A helical proline, next to a glycine that leaves its ring exposed, marks the binding site on the target, a DUF2059 domain-containing protein from Pseudomonas. The starting design is an 85-residue minibinder that meets this site with its helices and loops. All structures and changes in binding described here come from computation, not measurement.

Target sequence: MKVLYTLLALLALSGLGGTAYAKAPAAEAAREFVVKSQAGANLGPIALSAAMRTNTYGLLTAQVGSQQAEKSVTAAIKGLLPKYQPQWDQHLVEAYSQSFSAKELASLASEGRESKYADKVMSKQPDIGKAMQASARPVLIELVTEALKVAVAAHPVK

Starting binder: MSDIYDFDDKTLKSLEKRVKKSGFPEDKKEFLRDLIEEYKKAKKEGASKEKLRIIALLILALLGQGPNSRPVLKDALKRFIDEVP

Predicted complex (target, then binder):
């Protein structure tokens, strides 16, 4: 009985540790890195640039002028960042966990610029960008769409 | 903890070399060079870590996009970061 329970516990731990161990530590370390480095802090400027390319933005500009359109859309984006930032950051967590090991991410989170993996962050940007384009586009679209609705509502048609 | 986005001269030269060696269209290369110069100017002028981080992250995001990706509009970047100390 005791030997059988010991064997089952070792097999369960080994099987669980093989898959879940590798994935869970990298994801946890990636979350720590993304939070500490604020890797998602450019969402606001990215969203404003995307919004400025829409037909809705063009219509708002024609209605109120470019200065007021930019001001209103920027303010709307800033007000909506708390809603969308966590979703954006989660996609970054997933992207970094795919390109970096848990050890590398832990070093980056604790040591920042002094990490021996800091140069790898620079070289892996094509991989991060590809992952973000594949997964995070809906977050960007929803943020921009809602921001444009808020900005348009701030300038009601008579 | 040292900010990973506090680019020293070695890192900035490496980024300039990556832009030069890239297969990006010339308009994207020019925009990336302008962002790197904006980073250098802001750092020289004592800009906040928050402002430097935003510029740095935009440089990295554009480097991570494919060669046919459209650049971030300069006016959008300027409008947003001018509100950061």
């Amino acid at each position: 009985m005791k030997v059988l329970y010991t064997l089952l516990a070792l097999l369960a731990l080994s099987g669980l540790g093989g898959t879940a161990y590798a994935k869970a530590p990298a994801a946890e370390a990636a979350r720590e890195f993304v939070v500490k480095s604020q890797a998602g802090a450019n969402l606001g400027p990215i969203a404003l640039s995307a919004a400025m390319r829409t037909n809705t933005y063009g219509l708002l500009t024609a209605q109120v002028g470019s200065q007021q359109a930019e001001k209103s859309v920027t303010a709307a984006i800033k007000g909506l960042l708390p809603k969308y930032q966590p979703q954006w950051d989660q996609h970054l967590v997933e992207a970094y966990s795919q390109s970096f090991s848990a050890k590398e991410l832990a070093s980056l989170a604790s040591e920042g610029r002094e990490s021996k993996y800091a140069d790898k962050v620079m070289s892996k940007q094509p991989d991060i960008g590809k992952a973000m384009q594949a997964s995070a586009r809906p977050v960007l679209i929803e943020l921009v769409t809602e921001a444009l609705k808020v900005a348009v509502a701030a300038h009601p048609v008579k | 903890m040292s900010d990973i986005y506090d680019f020293d001269d070695k890192t900035l030269k490496s980024l300039e070399k990556r832009v030069k060696k890239s297969g990006f269209p010339e308009d994207k290369k020019e925009f990336l060079r302008d962002l790197i110069e904006e980073y250098k100017k802001a750092k020289k002028e004592g800009a906040s870590k928050e402002k430097l981080r935003i510029i740095a992250l935009l440089i990295l995001a554009l480097l991570g996009q494919g060669p046919n990706s459209r650049p971030v509009l300069k006016d959008a970047l300027k409008r947003f970061i001018d509100e950061v100390p």

Each variant is made from, and compared with, the best design so far, called the baseline.

The first mutation, P71H, replaces a binder loop proline whose backbone hydrogen-bonds to target Arg53. Modeling suggests that the binder loses affinity, and the mutation is dropped. His71 makes no lasting target contact, and binder Val72 takes over from Leu73 against target Met52. The proline ring may help hold this loop in shape.

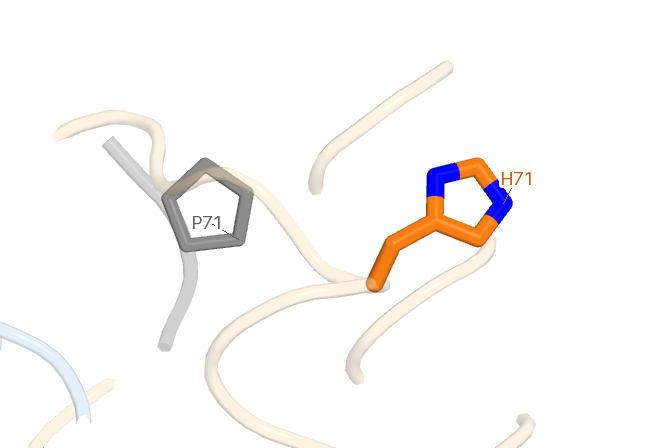
P71H, with the old binder laid onto the new pose and no target residue near enough to draw; close-ups show old side chains in gray, new ones in orange and target residues in blue. Each close-up shows one of several predicted models, with close polar atoms joined by dashes; the description keeps to bonds found in a majority of the models.

R70K and F80W alter binder Arg70, which lies against target Arg53, and Phe80, which covers target Gly44, Pro45, Leu48, Thr74 and Lys78. The predicted result is an improvement, and both mutations enter the baseline. Lys70 remains beside the like-charged target Arg53, while Trp80 keeps the phenylalanine's contacts and adds target Ile77 and Leu81. The larger indole probably fills this hydrophobic patch better, although this variant cannot separate the two mutations.

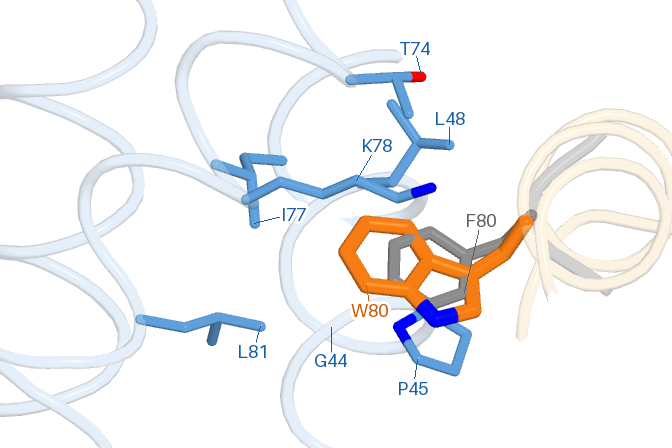
F80W among target Gly44, Pro45, Leu48, Thr74, Ile77, Lys78 and Leu81.

D3E, L57F and L58K come together. Binder Asp3 grazes target Arg113, Leu57 rests on target Ala39, Ala41 and Asn42, and Leu58 on target Asn42, Pro45 and Ile46. Judged against the baseline, the set confers greatly diminished predicted binding and is discarded. The binder can no longer be placed reliably, so contacts offer no explanation, though added bulk or charge at the leucines may disrupt packing.

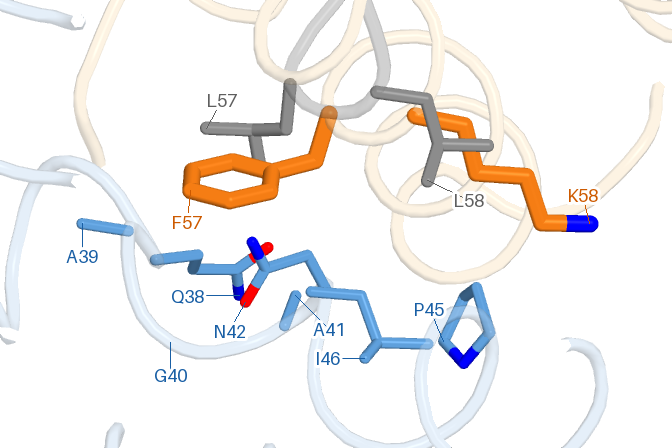
L57F and L58K beside target Ala39, Ala41, Asn42, Pro45 and Ile46.

V72L lengthens a binder loop residue that touches target Ile46 and Ser49. In the model, the binder gains affinity, and Leu72 is kept. It contacts only Ile46, but binder Leu73 now packs against target Ser49, binder Ser69 hydrogen-bonds to target Gln133, and binder Ile4 reaches target Gly112. The benefit may come from a better-seated loop.

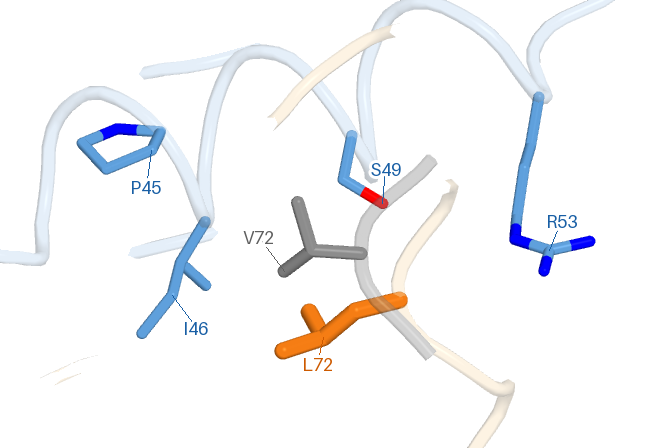
V72L near target Pro45, Ile46, Ser49 and Arg53.

W80F restores phenylalanine where the binder's tryptophan spans the target patch from Gly44 to Leu81. The computed outcome is a large setback, so Trp80 stays. The smaller ring misses target Ile77 and Leu81, and the bond to target Gln133 disappears. This isolated change suggests that the indole's reach also drove the earlier gain.

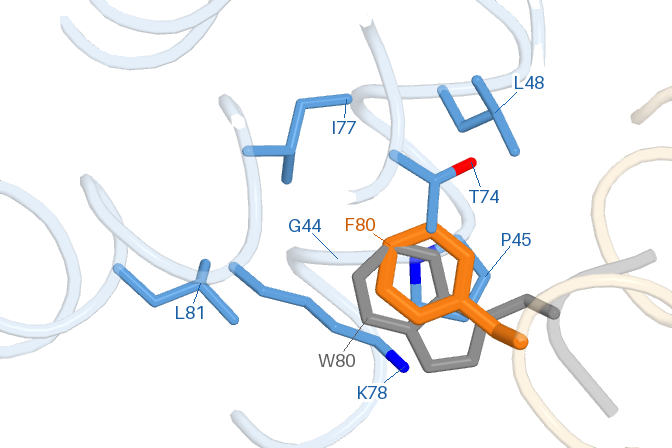
W80F among target Gly44, Pro45, Leu48, Ile77 and Leu81.

L58Q puts an amide in place of the binder leucine lying on target Asn42 and Pro45. Relative to the baseline, it confers weaker predicted binding and is not retained. Gln58 only skims the surface, and binder Leu57 loses its backbone hydrogen bond to Asn42. The target's proline ring likely prefers a nonpolar partner.

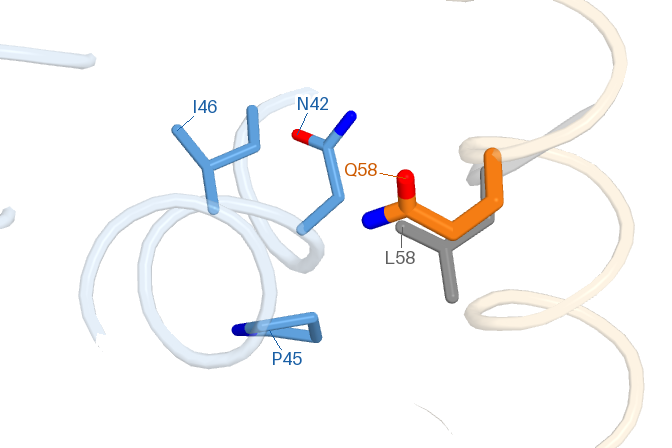
L58Q opposite target Asn42, Pro45 and Ile46.

L73P, R79Y and W80T replace binder Leu73, which contacts target Ser49, Met52 and Arg53; Arg79, which forms a salt bridge with target Glu70; and Trp80 in its hydrophobic patch. Modeling indicates a severe loss of affinity, and the baseline stands. No dependable bound arrangement emerges. Proline lacks a backbone NH, tyrosine lacks the charge and threonine is small, so any of them could contribute.

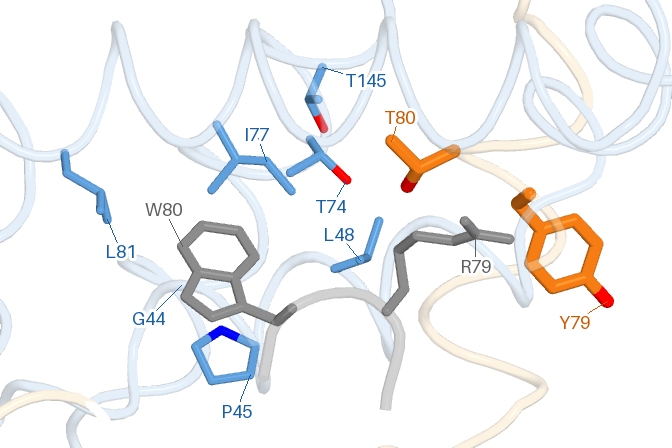
W80T and R79Y, laid onto the earlier design's pose, with target Pro45, Leu48, Thr74, Ile77 and Leu81.

L73Y changes only the binder leucine that sits on target Ser49, Met52 and Arg53 and bonds to Ser49 through its backbone. The prediction is a major setback, and leucine remains. Tyr73 keeps all these interactions, so local contacts do not explain the result. Contacts elsewhere with target Gly112, Arg113 and Gln133 are lost, hinting that the bulkier ring shifts the binder.

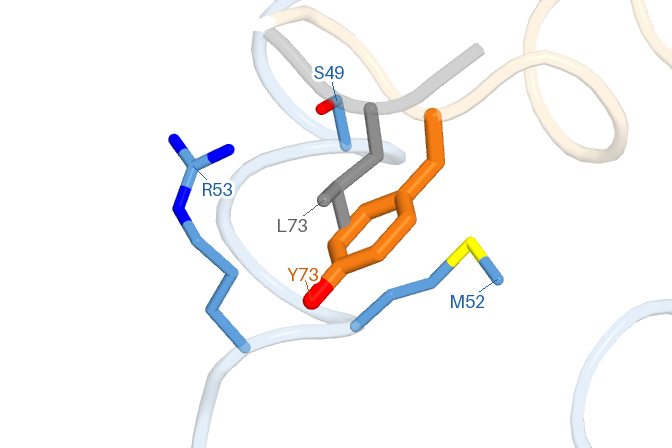
L73Y against target Ser49, Met52 and Arg53.

R53Y replaces the binder's own Arg53, which lies along target Gln38 and hydrogen-bonds to it. Compared with the baseline, it confers much weaker modeled binding and is rejected. Tyr53 merely brushes target Ser37 and Gln38, and the bond to target Gln133 is also lost. A rigid ring apparently cannot reproduce arginine's flexible reach to a polar partner.

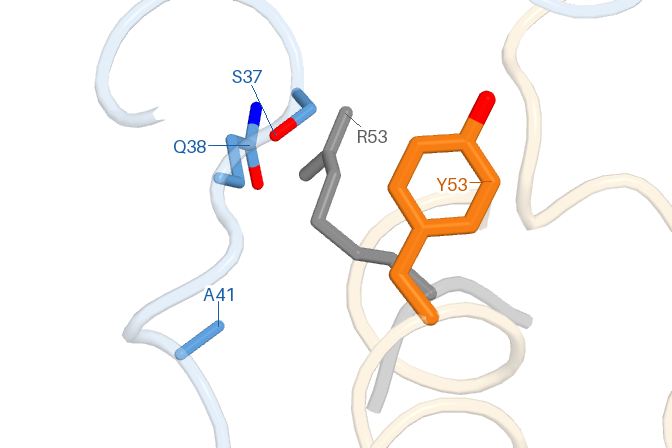
Binder mutation R53Y beside target Ser37, Gln38 and Ala41.

Y5K, L15I and I54F alter binder Tyr5, hydrogen-bonded to target Ser37; Leu15, which has no persistent target contact; and Ile54, in light contact with target Ala41 and Pro45. Modeling suggests that affinity falls sharply, and none is carried forward. The binder's placement is too uncertain to show which mutation is responsible.

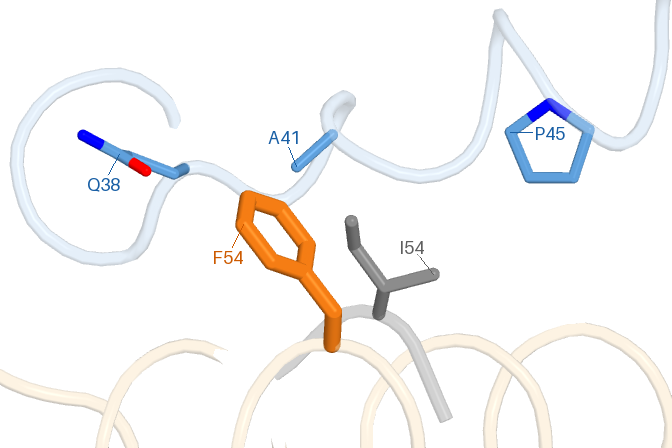
I54F, laid onto the earlier design's pose, near target Gln38, Ala41 and Pro45.

S2K, Y5F and E83S change binder Ser2, paired backbone to backbone with target Arg113; Tyr5, bonded to target Ser37; and Glu83, salt-bridged to target Lys78. The computed result is an improvement, and all three join the baseline. Lys2 preserves the backbone pairing, Ser83 hydrogen-bonds to Lys78, and binder Asp8 now meets Arg113. Phe5 gives up its hydrogen bond but adds packing with target Phe33, Ala39 and Val121. Losing the hydroxyl may let the ring settle into nonpolar surroundings, though no mutation is tested alone.

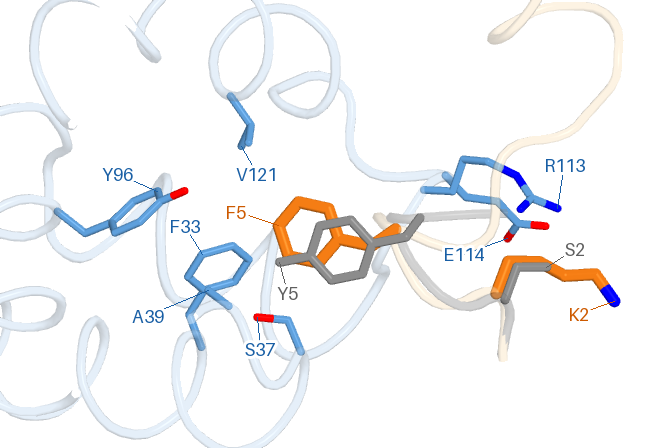
Y5F and S2K with target Phe33, Ser37, Ala39, Arg113 and Val121.

D3Y replaces a binder aspartate at the fringe of target Ser37 and Arg113. Judged against the baseline, it confers essentially no change in predicted binding and is not adopted. Tyr3 lies against target Lys36 and Ser37, but binder Arg53 loses its hydrogen bonds and binder Ile4 leaves target Gly112. Gains and losses may cancel.

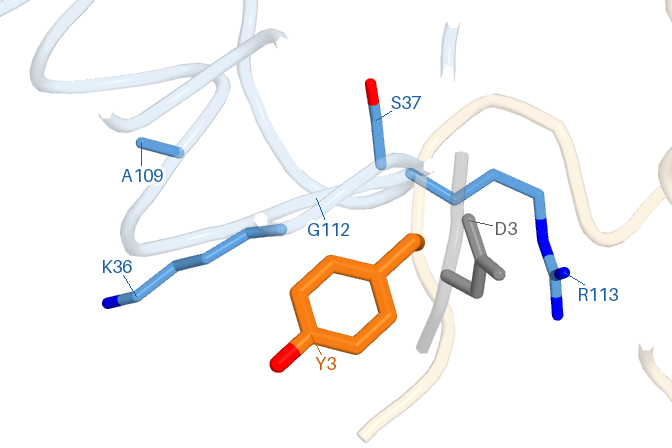
D3Y near target Lys36, Ser37, Gly112 and Arg113.

R53T, P71D and L73H affect binder Arg53, bonded to target Ser37 and Gln38; Pro71, on target Arg53; and Leu73, on target Ser49, Met52 and Arg53. The modeled binder loses affinity, and the set is dropped. His73 keeps leucine's contacts and Asp71 keeps the backbone bond without the packing, while Thr53 touches Gln38 with no hydrogen bonds. Threonine may be too short, but its share of the loss is unresolved.

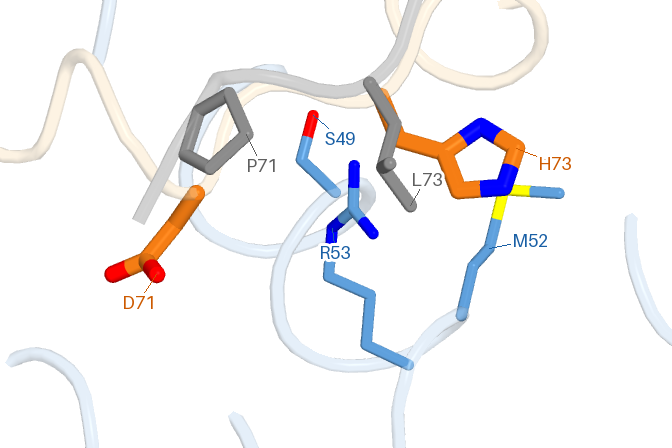
L73H and P71D beside target Ser49, Met52 and Arg53.

K2Q, L57V and P71D replace binder residues whose backbones bond to target Arg113, Asn42 and Arg53, respectively. The predicted outcome is a large setback, leaving the baseline unchanged. Gln2 loses its pairing, Val57 loses both the Asn42 bond and contact with target Ala41, and Asp71 bonds to target Ser49 instead. Loosening several anchors at once plausibly accounts for the drop.

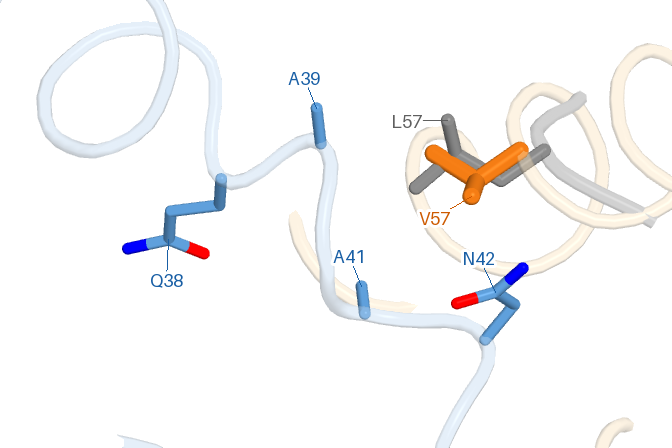
L57V against target Gln38, Ala39, Ala41 and Asn42.

I4L, R18D and R79D change binder Ile4, nestled among target Phe33, Ala118, Val121 and Met122; Arg18, bonded to the Met122 backbone; and Arg79, paired with target Glu70. Against the baseline, they confer far poorer computed binding and are discarded. No trustworthy pose is found. Aspartate cannot donate arginine's hydrogen bonds and might repel Glu70, but the cause remains uncertain.

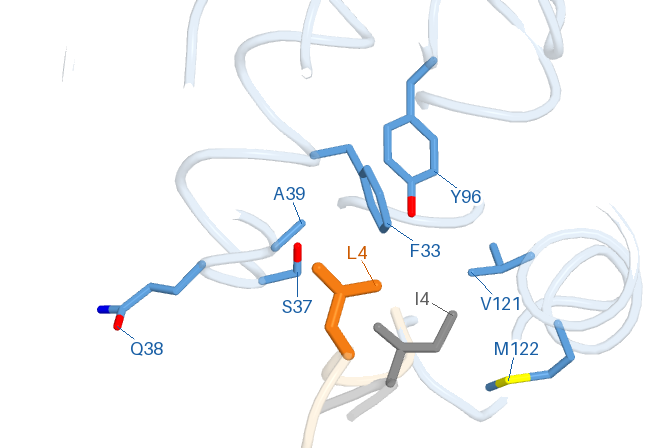
I4L, laid onto the earlier design's pose, with target Phe33, Ser37, Tyr96, Val121 and Met122.

The best design carries S2K, Y5F, R70K, V72L, F80W and E83S. It is predicted to bind far better than the starting design, with a confidently modeled interface.

Final binder: MKDIFDFDDKTLKSLEKRVKKSGFPEDKKEFLRDLIEEYKKAKKEGASKEKLRIIALLILALLGQGPNSKPLLKDALKRWIDSVP

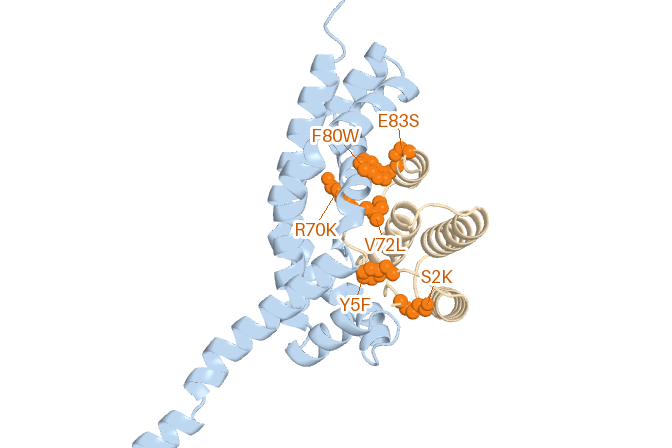
The final complex, with the target in pale blue, the binder in pale orange and side chains that differ from the start as orange spheres.

The predictions favor nonpolar cover around target Pro45: leucine at binder position 58 and, most clearly, tryptophan at 80, large enough to reach target Ile77 and Leu81. In the binder loop, they favor Pro71, Leu72 and Leu73 along the target helix from Ile46 to Arg53. Binder position 53 is best served by a long, flexible hydrogen-bond donor facing target Ser37 and Gln38.

With less certainty, because these positions change only in combination, the models support binder Ile4 and Phe5 against target Phe33 and Val121, Leu57 against target Asn42, and arginines at 18 and 79 facing target Met122 and Glu70. Position 3 tolerates tyrosine without benefit. The predictions argue against shrinking binder residue 80, making 58 polar, placing histidine at 71, or putting tyrosine at 53 or 73.